A surface that mixes exposed hydrophobic side chains, backbone polar groups and charges of both signs posed an awkward chemical problem: a binder had to cover the nonpolar parts without stranding the polar ones away from water. This site, on a glycerophosphodiester phosphodiesterase from Sphingomonadaceae, spanned loops, strands and helices, and the binder was a nanobody of 122 residues. Every structure and outcome described here was predicted by computation, not measured.

The target sequence was: MGPLGGGRSQRLIDIIGKSAYLQRAPFAIQSFEVANLRALRGRIGAYPNIQLAQLIGDPAQMPADVQAAGNKRFYRDMLTPAGLSEIASYADYLAPHVRMIIPVDEDQRLTKPTGLVDAAHAAGLLVSIWTFRPENQFLAADFRSDKGVSARNEEGSIAEMQRYLATGVDAIFTDDPALGRRAIS

The starting nanobody was: QVQLQESGGGSVQAGGSLKLSCAASGRTFRFPTIGWFRQAPGQDREFVATIRFSGRAYYADSVKGRFTISRDNAKNTGYLQMNSLKPEDTAVYYCAASTSATAIDEDEFGYWGQGTQVTVSS

A model of the two together, with the target as the first chain:
């Protein structure tokens, strides 16, 4: 069961209906599950300020709701042209992990982009990627300092974010918004 | 820099149709939202339609059922098909674009064309 099951979706809609701020301020609802986003699309039609994002987990795993329904549809199946077109029917953003855009090799160095950004755009999806963190253990080896796995490397983190931005992603999600702002400036 | 250019305006009899186009030029730049606004003489500019990157469209009540907004993401081009035109539709029509995925209000659009005149005679 995802965080936005049928009853939870109706409670969210009820809360939005009672708040002038939530009816006007732009915000996103994100989910790793599919069914709750589909239900939300039908229910949020009166609120054009709200966007939906399909989070994409491990390509070898299934969304939890798909698995619970007894279906065999993995995240990788959702990234085919047909899969992306289906996501576009209910979501505004595809939200994959960064390594689905630029994988790393066995030495943890960035390789060539996968083409997923172009495929998503062709299907009518914007792309938001997650999660940038400035500590060396989270950076691709190309961008690490020599100061230990837990040390922050702000310049390396900015450079890596810029490598991803060059692929044409539309947004980045980071645990350090100040660095994210520097990377996009 | 991105420049927007409208085309397809002109004069038409009431009940007629026109199709407006909005082409973007300059370096590659995706517009999450494309919109159309219009301004008649002596009136404030008003919202006509907006379309998200996914193709979801929103319309002003005054044009629902008569106008259809569309977009071609590969060409970075927006369109406004205007059917069953009325004299009240006479205005300068502006193409607009926004980096916001949910833009609808005029102030959320940072990119504007110069406008194209649409005149509907009775």
């Amino acid at each position: 069961m995802g965080p936005l099951g049928g009853g939870r979706s109706q409670r969210l809609i009820d809360i939005i209906g009672k708040s002038a701020y939530l009816q006007r301020a732009p915000f996103a609802i994100q989910s790793f599950e599919v069914a709750n986003l589909r239900a939300l699309r039908g229910r949020i039609g009166a609120y054009p300020n709200i966007q939906l994002a399909q989070l994409i987990g491990d390509p070898a795993q299934m969304p939890a709701d798909v698995q619970a329904a007894g279906n065999k549809r993995f995240y990788r199946d959702m990234l085919t042209p047909a899969g992306l077109s289906e996501i576009a029917s209910y979501a505004d953003y595809l939200a994959p992990h960064v390594r689905m855009i630029i994988p790393v090799d066995e030495d943890q160095r960035l390789t060539k982009p996968t083409g997923l950004v172009d495929a998503a755009h062709a299907a009518g999806l914007l792309v938001s990627i997650w999660t940038f963190r400035p500590e060396n253990q989270f950076l691709a080896a190309d961008f690490r300092s020599d100061k230990g796995v837990s040390a922050r490397n702000e310049e390396g983190s900015i450079a890596e974010m810029q490598r991803y931005l060059a692929t044409g992603v539309d947004a980045i999600f980071t645990d350090d918004p100040a660095l994210g702002r520097r990377a996009i400036s | 820099q991105v420049q927007l250019q409208e085309s397809g305006g002109g004069s038409v009899q009431a009940g007629g149709s026109l199709k407006l186009s909005c082409a973007a030029s300059g370096r590659t730049f995706r517009f999450p939202t494309i919109g159309w606004f219009r301004q008649a003489p002596g009136q404030d500019r008003e919202f006509v339609a907006t379309i998200r990157f996914s193709g979801r469209a929103y319309y002003a009540d005054s044009v629902k059922g008569r106008f259809t907004i569309s977009r071609d993401n590969a060409k970075n081009t927006g369109y406004l098909q205007m059917n069953s035109l009325k004299p009240e539709d006479t205005a300068v029509y502006y193409c607009a674009a926004s980096t916001s995925a949910t833009a609808i209000d005029e102030d959320e659009f940072g990119y504007w064309g110069q406008g194209t005149q649409v005149t509907v005679s009775s």

Residues were numbered sequentially along each chain, without an antibody numbering scheme. Each step made one or more changes to the parent, meaning the best nanobody up to that point.

The first step, A101->Y in CDR3, was predicted to weaken binding. Alanine had rested against Q51 and Y93, both strand residues of the target. With tyrosine the nanobody could not be placed reliably, so the model did not reveal what became of the ring or its hydroxyl group. The starting design remained the parent.

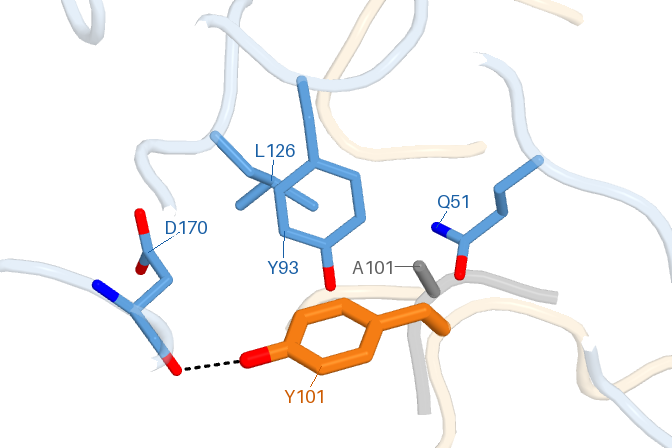
The A101->Y change is shown with the old side chain in gray, the new one in orange, and target Q51, Y93, L126 and D170 in blue. The close-ups each come from a single predicted structure, whose polar contacts are dashed; some don't hold up in repeat predictions, and the text doesn't count them.

With R30->L in CDR1, the design ranked worse. Arginine had lain against target H121 and hydrogen-bonded to it, while also bonding to the backbone of target G168 and forming a salt bridge with target D170. The variant had no well-defined binding mode, plausibly because leucine offered neither charge nor side-chain hydrogen-bond donors. R30 was retained.

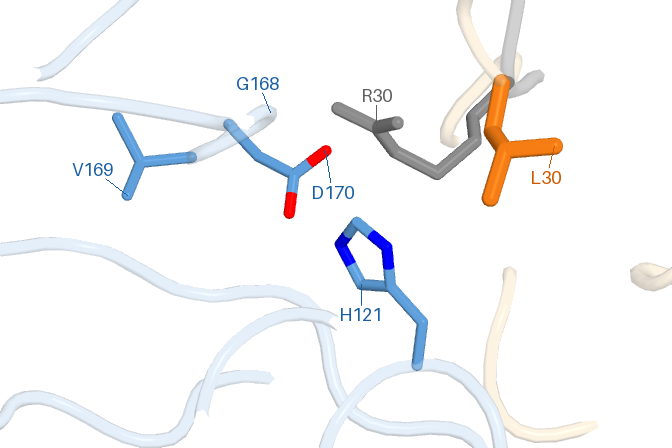
The R30->L change is drawn beside target H121, G168, V169 and D170.

The change I104->H in CDR3 made the modelled interaction stronger. Both side chains lay against P48 in a target loop, so the direct contact did not explain the gain. Elsewhere, a hydrogen bond appeared between the backbones of binder S54 and target G124, suggesting a small adjustment in how the nanobody sat. This design became the parent.

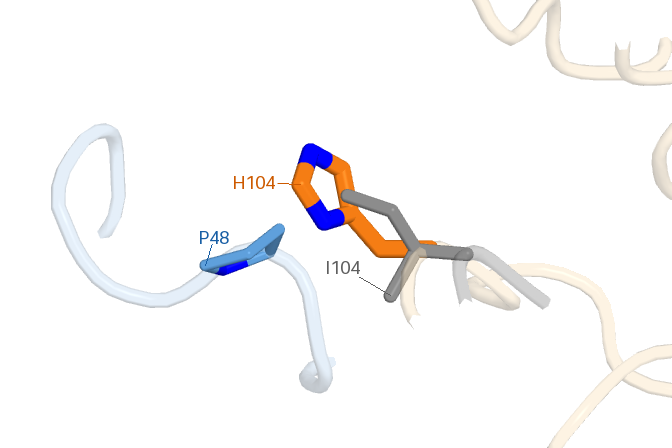
The I104->H change appears next to target P48.

Combining R30->Q, R56->Q and S100->W, one in each CDR, caused predicted affinity to fall sharply. Binder R30 had engaged target H121, G168 and D170, while binder R56 had leaned on target R41 and bonded to the backbone of target S89. Binder S100 had only grazed target P26. No dependable complex emerged, and the loss of two arginines could not be separated from the arrival of a bulky indole. None of the changes was kept.

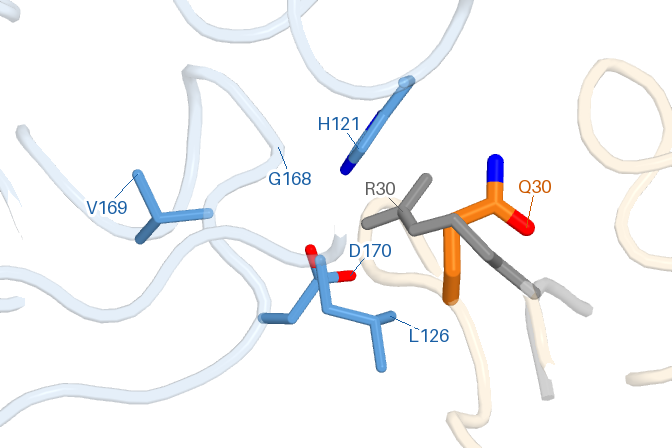
The R30->Q change is shown among target H121, L126, G168, V169 and D170.

After R52->L in CDR2, the nanobody was expected to be a weaker binder. Although close to the like charge of target R41, the arginine had formed a salt bridge with target D92 and a hydrogen bond to the backbone of target P48. Leucine made no lasting contact. Binder R56 also lost its bond to target S89, and binder T102 its contact with target I50, so a long polar side chain here may have helped seat other residues. The parent was unchanged.

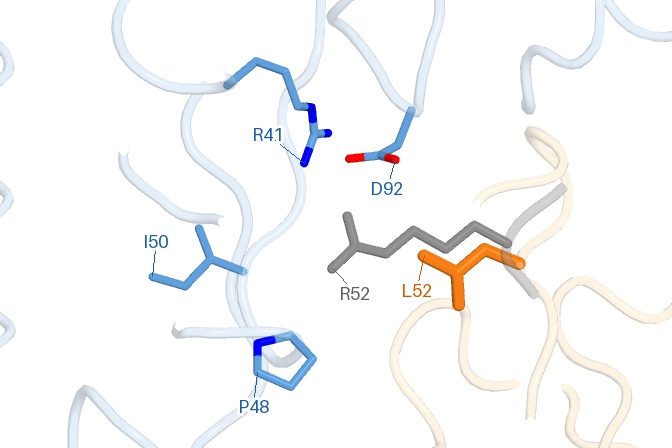
Target R41, P48, I50 and D92 are drawn around the R52->L change.

Predicted affinity rose with T102->A in CDR3. Threonine had touched target N49, I50 and Q51 and hydrogen-bonded to the N49 backbone. Alanine kept only the packing against N49 and Q51, but the adjacent binder residue, A101, gained contact with target Y93. The smaller side chain perhaps let the loop settle in a way that outweighed the lost hydrogen bond. A102 was carried forward.

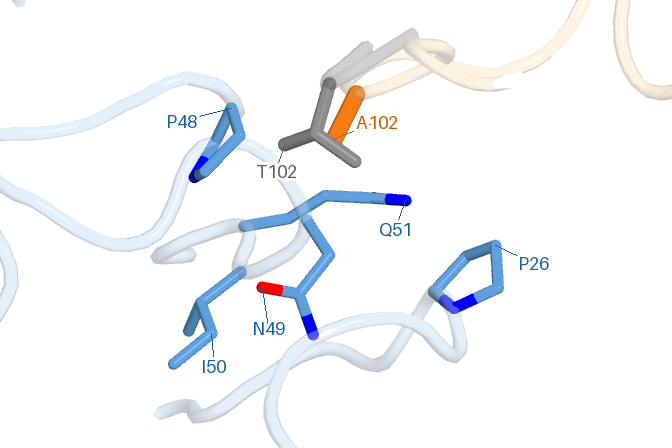
The T102->A change is pictured with target P26, P48, N49, I50 and Q51.

The next step joined R52->K and Y58->W in CDR2 with D105->Q in CDR3, and the design ranked better. Lysine rested on target P48, giving up arginine's salt bridge to target D92 and its bonds to the target backbone at P48 and I50, but also escaping the close approach to target R41. Tryptophan preserved tyrosine's contact with P48 and, having an indole NH to donate, added a bond to the backbone of target G45. Glutamine lay against target R24, where aspartate had made a salt bridge.

Further away, binder R56 gained bonds to the target backbone at A88 and A91. The backbone of binder A101 bonded to target Q51, while binder A102 lost contact with that residue. New hydrogen bonds may have compensated for the lost salt bridges, though no single change could be credited. All three entered the parent.

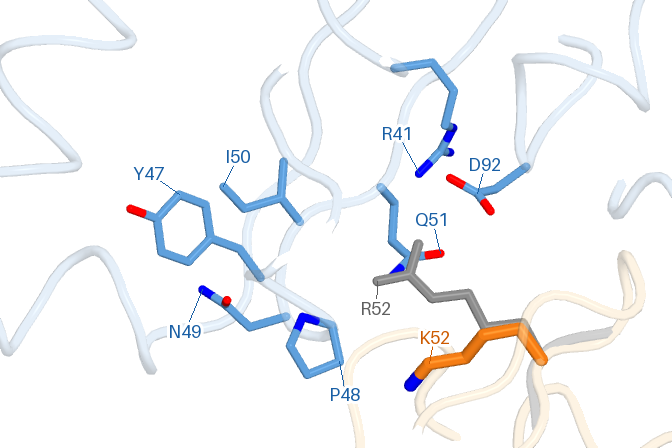
The R52->K change is shown with target R41, Y47 through Q51, and D92.

Together, R30->S, F53->I and W58->L made the modelled interaction much weaker. In CDR2, F53 had covered a target patch formed by H121, G124, L125 and L126, and W58 had engaged target G45 and P48. Both aromatic rings were removed along with the polar network of binder R30, and the variant's position on the target became uncertain. Any of these losses could have contributed, and the parent stood.

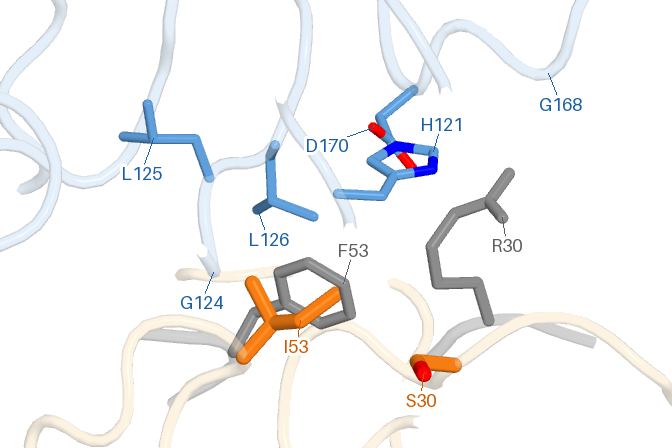
The F53->I and R30->S changes appear with target H121, G124, L125, L126, G168 and D170.

The set S54->G in CDR2, with A101->F and E108->D in CDR3, was predicted to strengthen binding. Alanine had contacted target Q51 and Y93; phenylalanine also reached target I50, D92 and L126, although the backbone bond to Q51 disappeared. Aspartate formed a salt bridge with target R24, which glutamate had scarcely met. Serine had brushed target A88, A91, D92 and G124, and glycine brushed only G124.

Broader packing and the new charge pair were both reasonable explanations, but neither was isolated. The ring at position 101 also suggested that bulk alone had not been tyrosine's difficulty in the first step: its hydroxyl, or the different parent, might have mattered. All three changes were adopted.

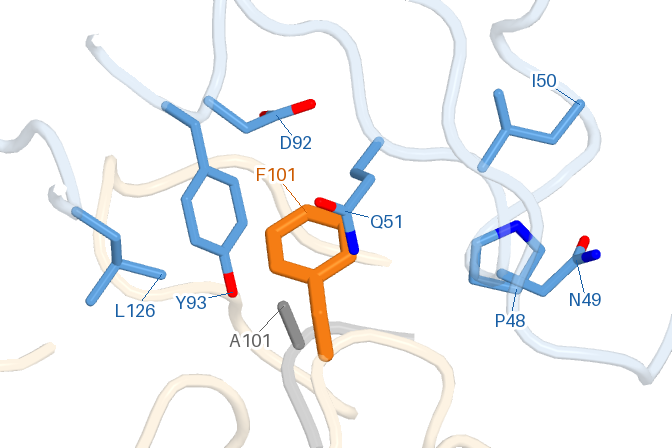
The A101->F change is drawn with target P48 through Q51, D92, Y93 and L126.

A variant carrying P32->R in CDR1, with K52->R and F53->K in CDR2, ranked far worse. Binder P32 and F53 had both rested on target L126, and binder K52 had both touched target P48 and bonded to its backbone. The prediction gave no trustworthy arrangement for the new side chains. Placing two charges against a largely nonpolar patch was a likely cost, and the variant was discarded.

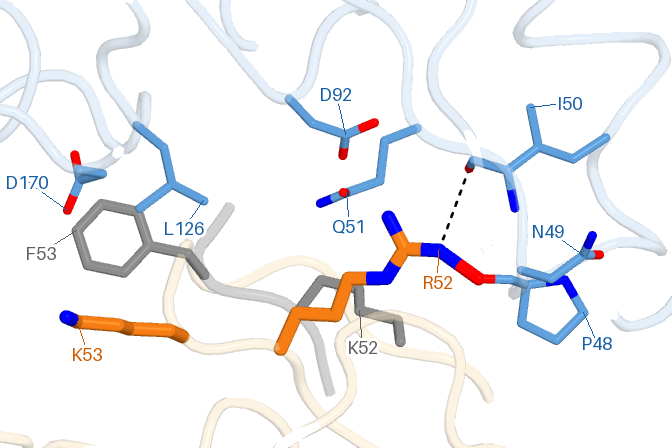
The K52->R and F53->K changes are shown with target P48 through Q51, D92, L126 and D170.

When R56->I, W58->N and F101->G were introduced, predicted affinity fell steeply. Binder R56 had bonded to the target backbone at A88, S89 and A91 and paired with target D92. Binder W58 had covered target Y47 and P48, and binder F101 had spread across the target's strand residues. Removing so much polar and aromatic contact probably explained why no convincing complex was found. The parent was kept.

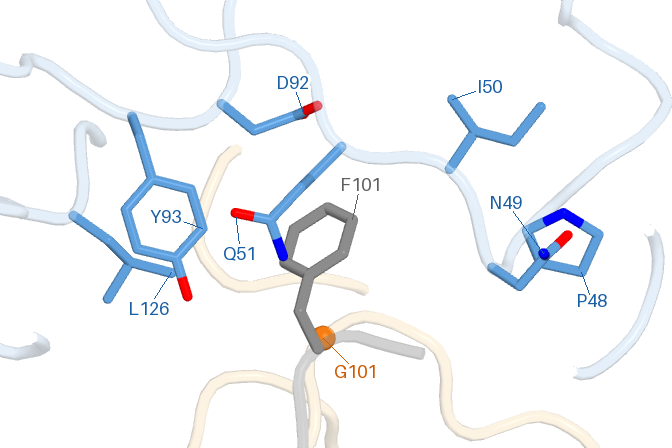
The F101->G variant is laid onto the parent's pose, beside target P48 through Q51, D92, Y93 and L126.

On its own, R56->Q weakened the modelled interaction. Glutamine hydrogen-bonded to target R41, replacing a close approach between two positive charges. However, the bonds to the target backbone at A88, S89 and A91 and the salt bridge with target D92 were gone, and binder F101 lost contact with target L126. Arginine's network appeared to be worth more than relief from the repulsion, and R56 stayed.

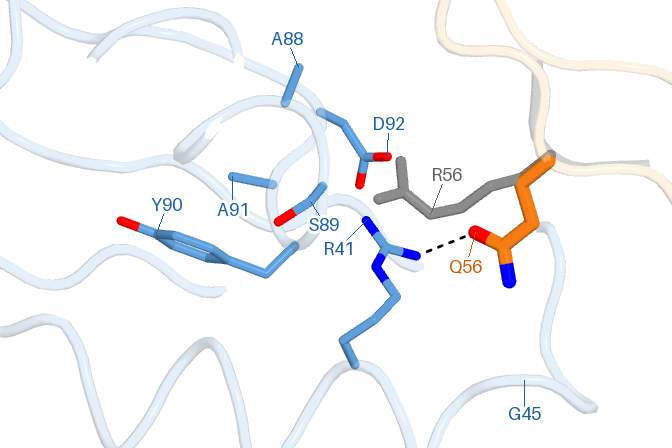
The R56->Q change is pictured with target R41, G45 and A88 through D92.

With F53->L, W58->Y and F101->I, the design was expected to be a much weaker binder. Leucine retained target G124 and L126 but not H121 or L125. Tyrosine kept target P48 without Y47 or the bond to G45, and isoleucine no longer reached target I50 or Y93. Binder R30 also lost its bond to target G168, and binder K52 let go of P48, although binder A102 regained target Q51. Taken together, the losses suggested that hydrophobic character could not substitute for the size and shape of the parent's rings. These changes were dropped.

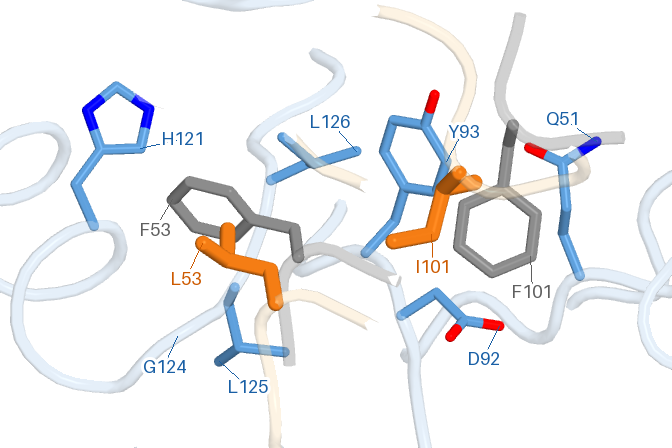
The F101->I and F53->L changes appear with target Q51, D92, Y93, H121 and G124 through L126.

The combination R30->K, K52->R and F101->Y was predicted to weaken binding greatly. Lysine at position 30 still touched target H121 and paired with target D170, but lacked the hydrogen bonds to H121 and G168 that arginine had made. Arginine at position 52 recovered its links to target I50 and D92, along with its proximity to target R41. Tyrosine touched target Q51, Y93 and L126 and bonded to Q51 through its backbone, but lost I50 and D92. Binder Q105 also parted from target R24. Chemically conservative changes thus carried a large joint cost that could not be apportioned, and the parent remained.

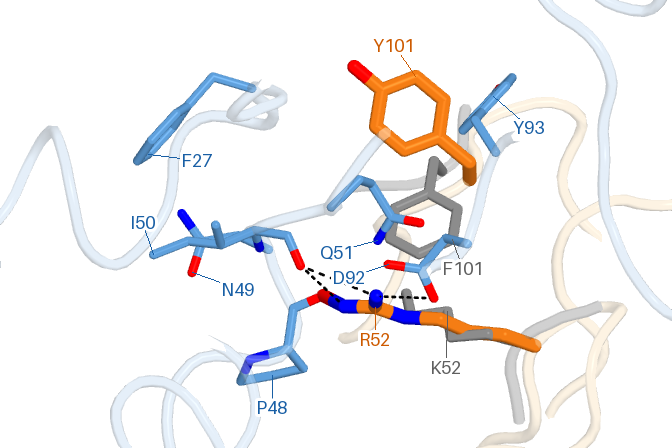
The F101->Y and K52->R changes are drawn with target F27, P48 through Q51, D92 and Y93.

The single change G54->Q in CDR2 ranked worse. Glutamine pressed against target G124, which glycine had only skimmed, while binder F101 lost contact with target L126. The added bulk may have shifted the nanobody enough to disturb more useful packing elsewhere. Glycine was retained.

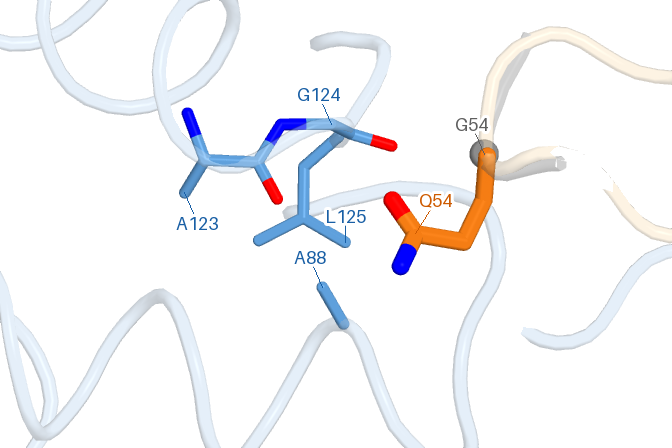
The G54->Q change is shown beside target A88, A123, G124 and L125.

Following Q105->L in CDR3, predicted affinity was essentially unchanged. Both side chains lay against target R24, which suggested that this contact did not depend on glutamine's amide. The parent kept Q105.

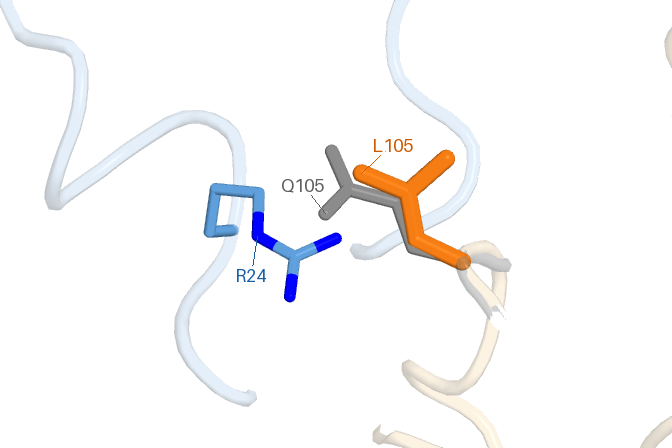
The Q105->L change is drawn next to target R24.

The best design overall carried R52->K, S54->G, Y58->W, A101->F, T102->A, I104->H, D105->Q and E108->D. It ranked far better than the starting nanobody, and its interface was predicted with confidence.

Its sequence was: QVQLQESGGGSVQAGGSLKLSCAASGRTFRFPTIGWFRQAPGQDREFVATIKFGGRAWYADSVKGRFTISRDNAKNTGYLQMNSLKPEDTAVYYCAASTSFAAHQEDDFGYWGQGTQVTVSS

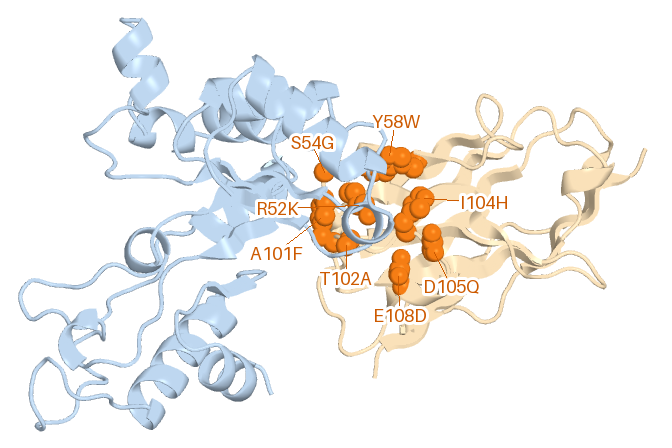
The whole final complex is shown with the target in pale blue, the binder in pale orange, and the side chains that differ from the start as orange spheres.

Against this target, the predictions favored two arginines with several polar partners each: binder R30 at target H121, G168 and D170, and binder R56 at target D92 and the nearby backbone. They also favored broad aromatic coverage, although that evidence came from combined changes. Binder F53, assisted by P32, covered the patch around target L126; binder W58 lay on target Y47 and P48; and binder F101 spanned target I50, Q51, D92, Y93 and L126. Around these, the preferred binder placed K52 and H104 against target P48, small residues at positions 54 and 102, and D107 and D108 opposite target R24, while position 105 accepted glutamine or leucine.

The predictions disfavored replacing either arginine, putting leucine at position 52 or glutamine at 54, and using tyrosine at 101. Combinations that shrank the aromatic side chains or brought charges to the patch around target L126 also ranked poorly.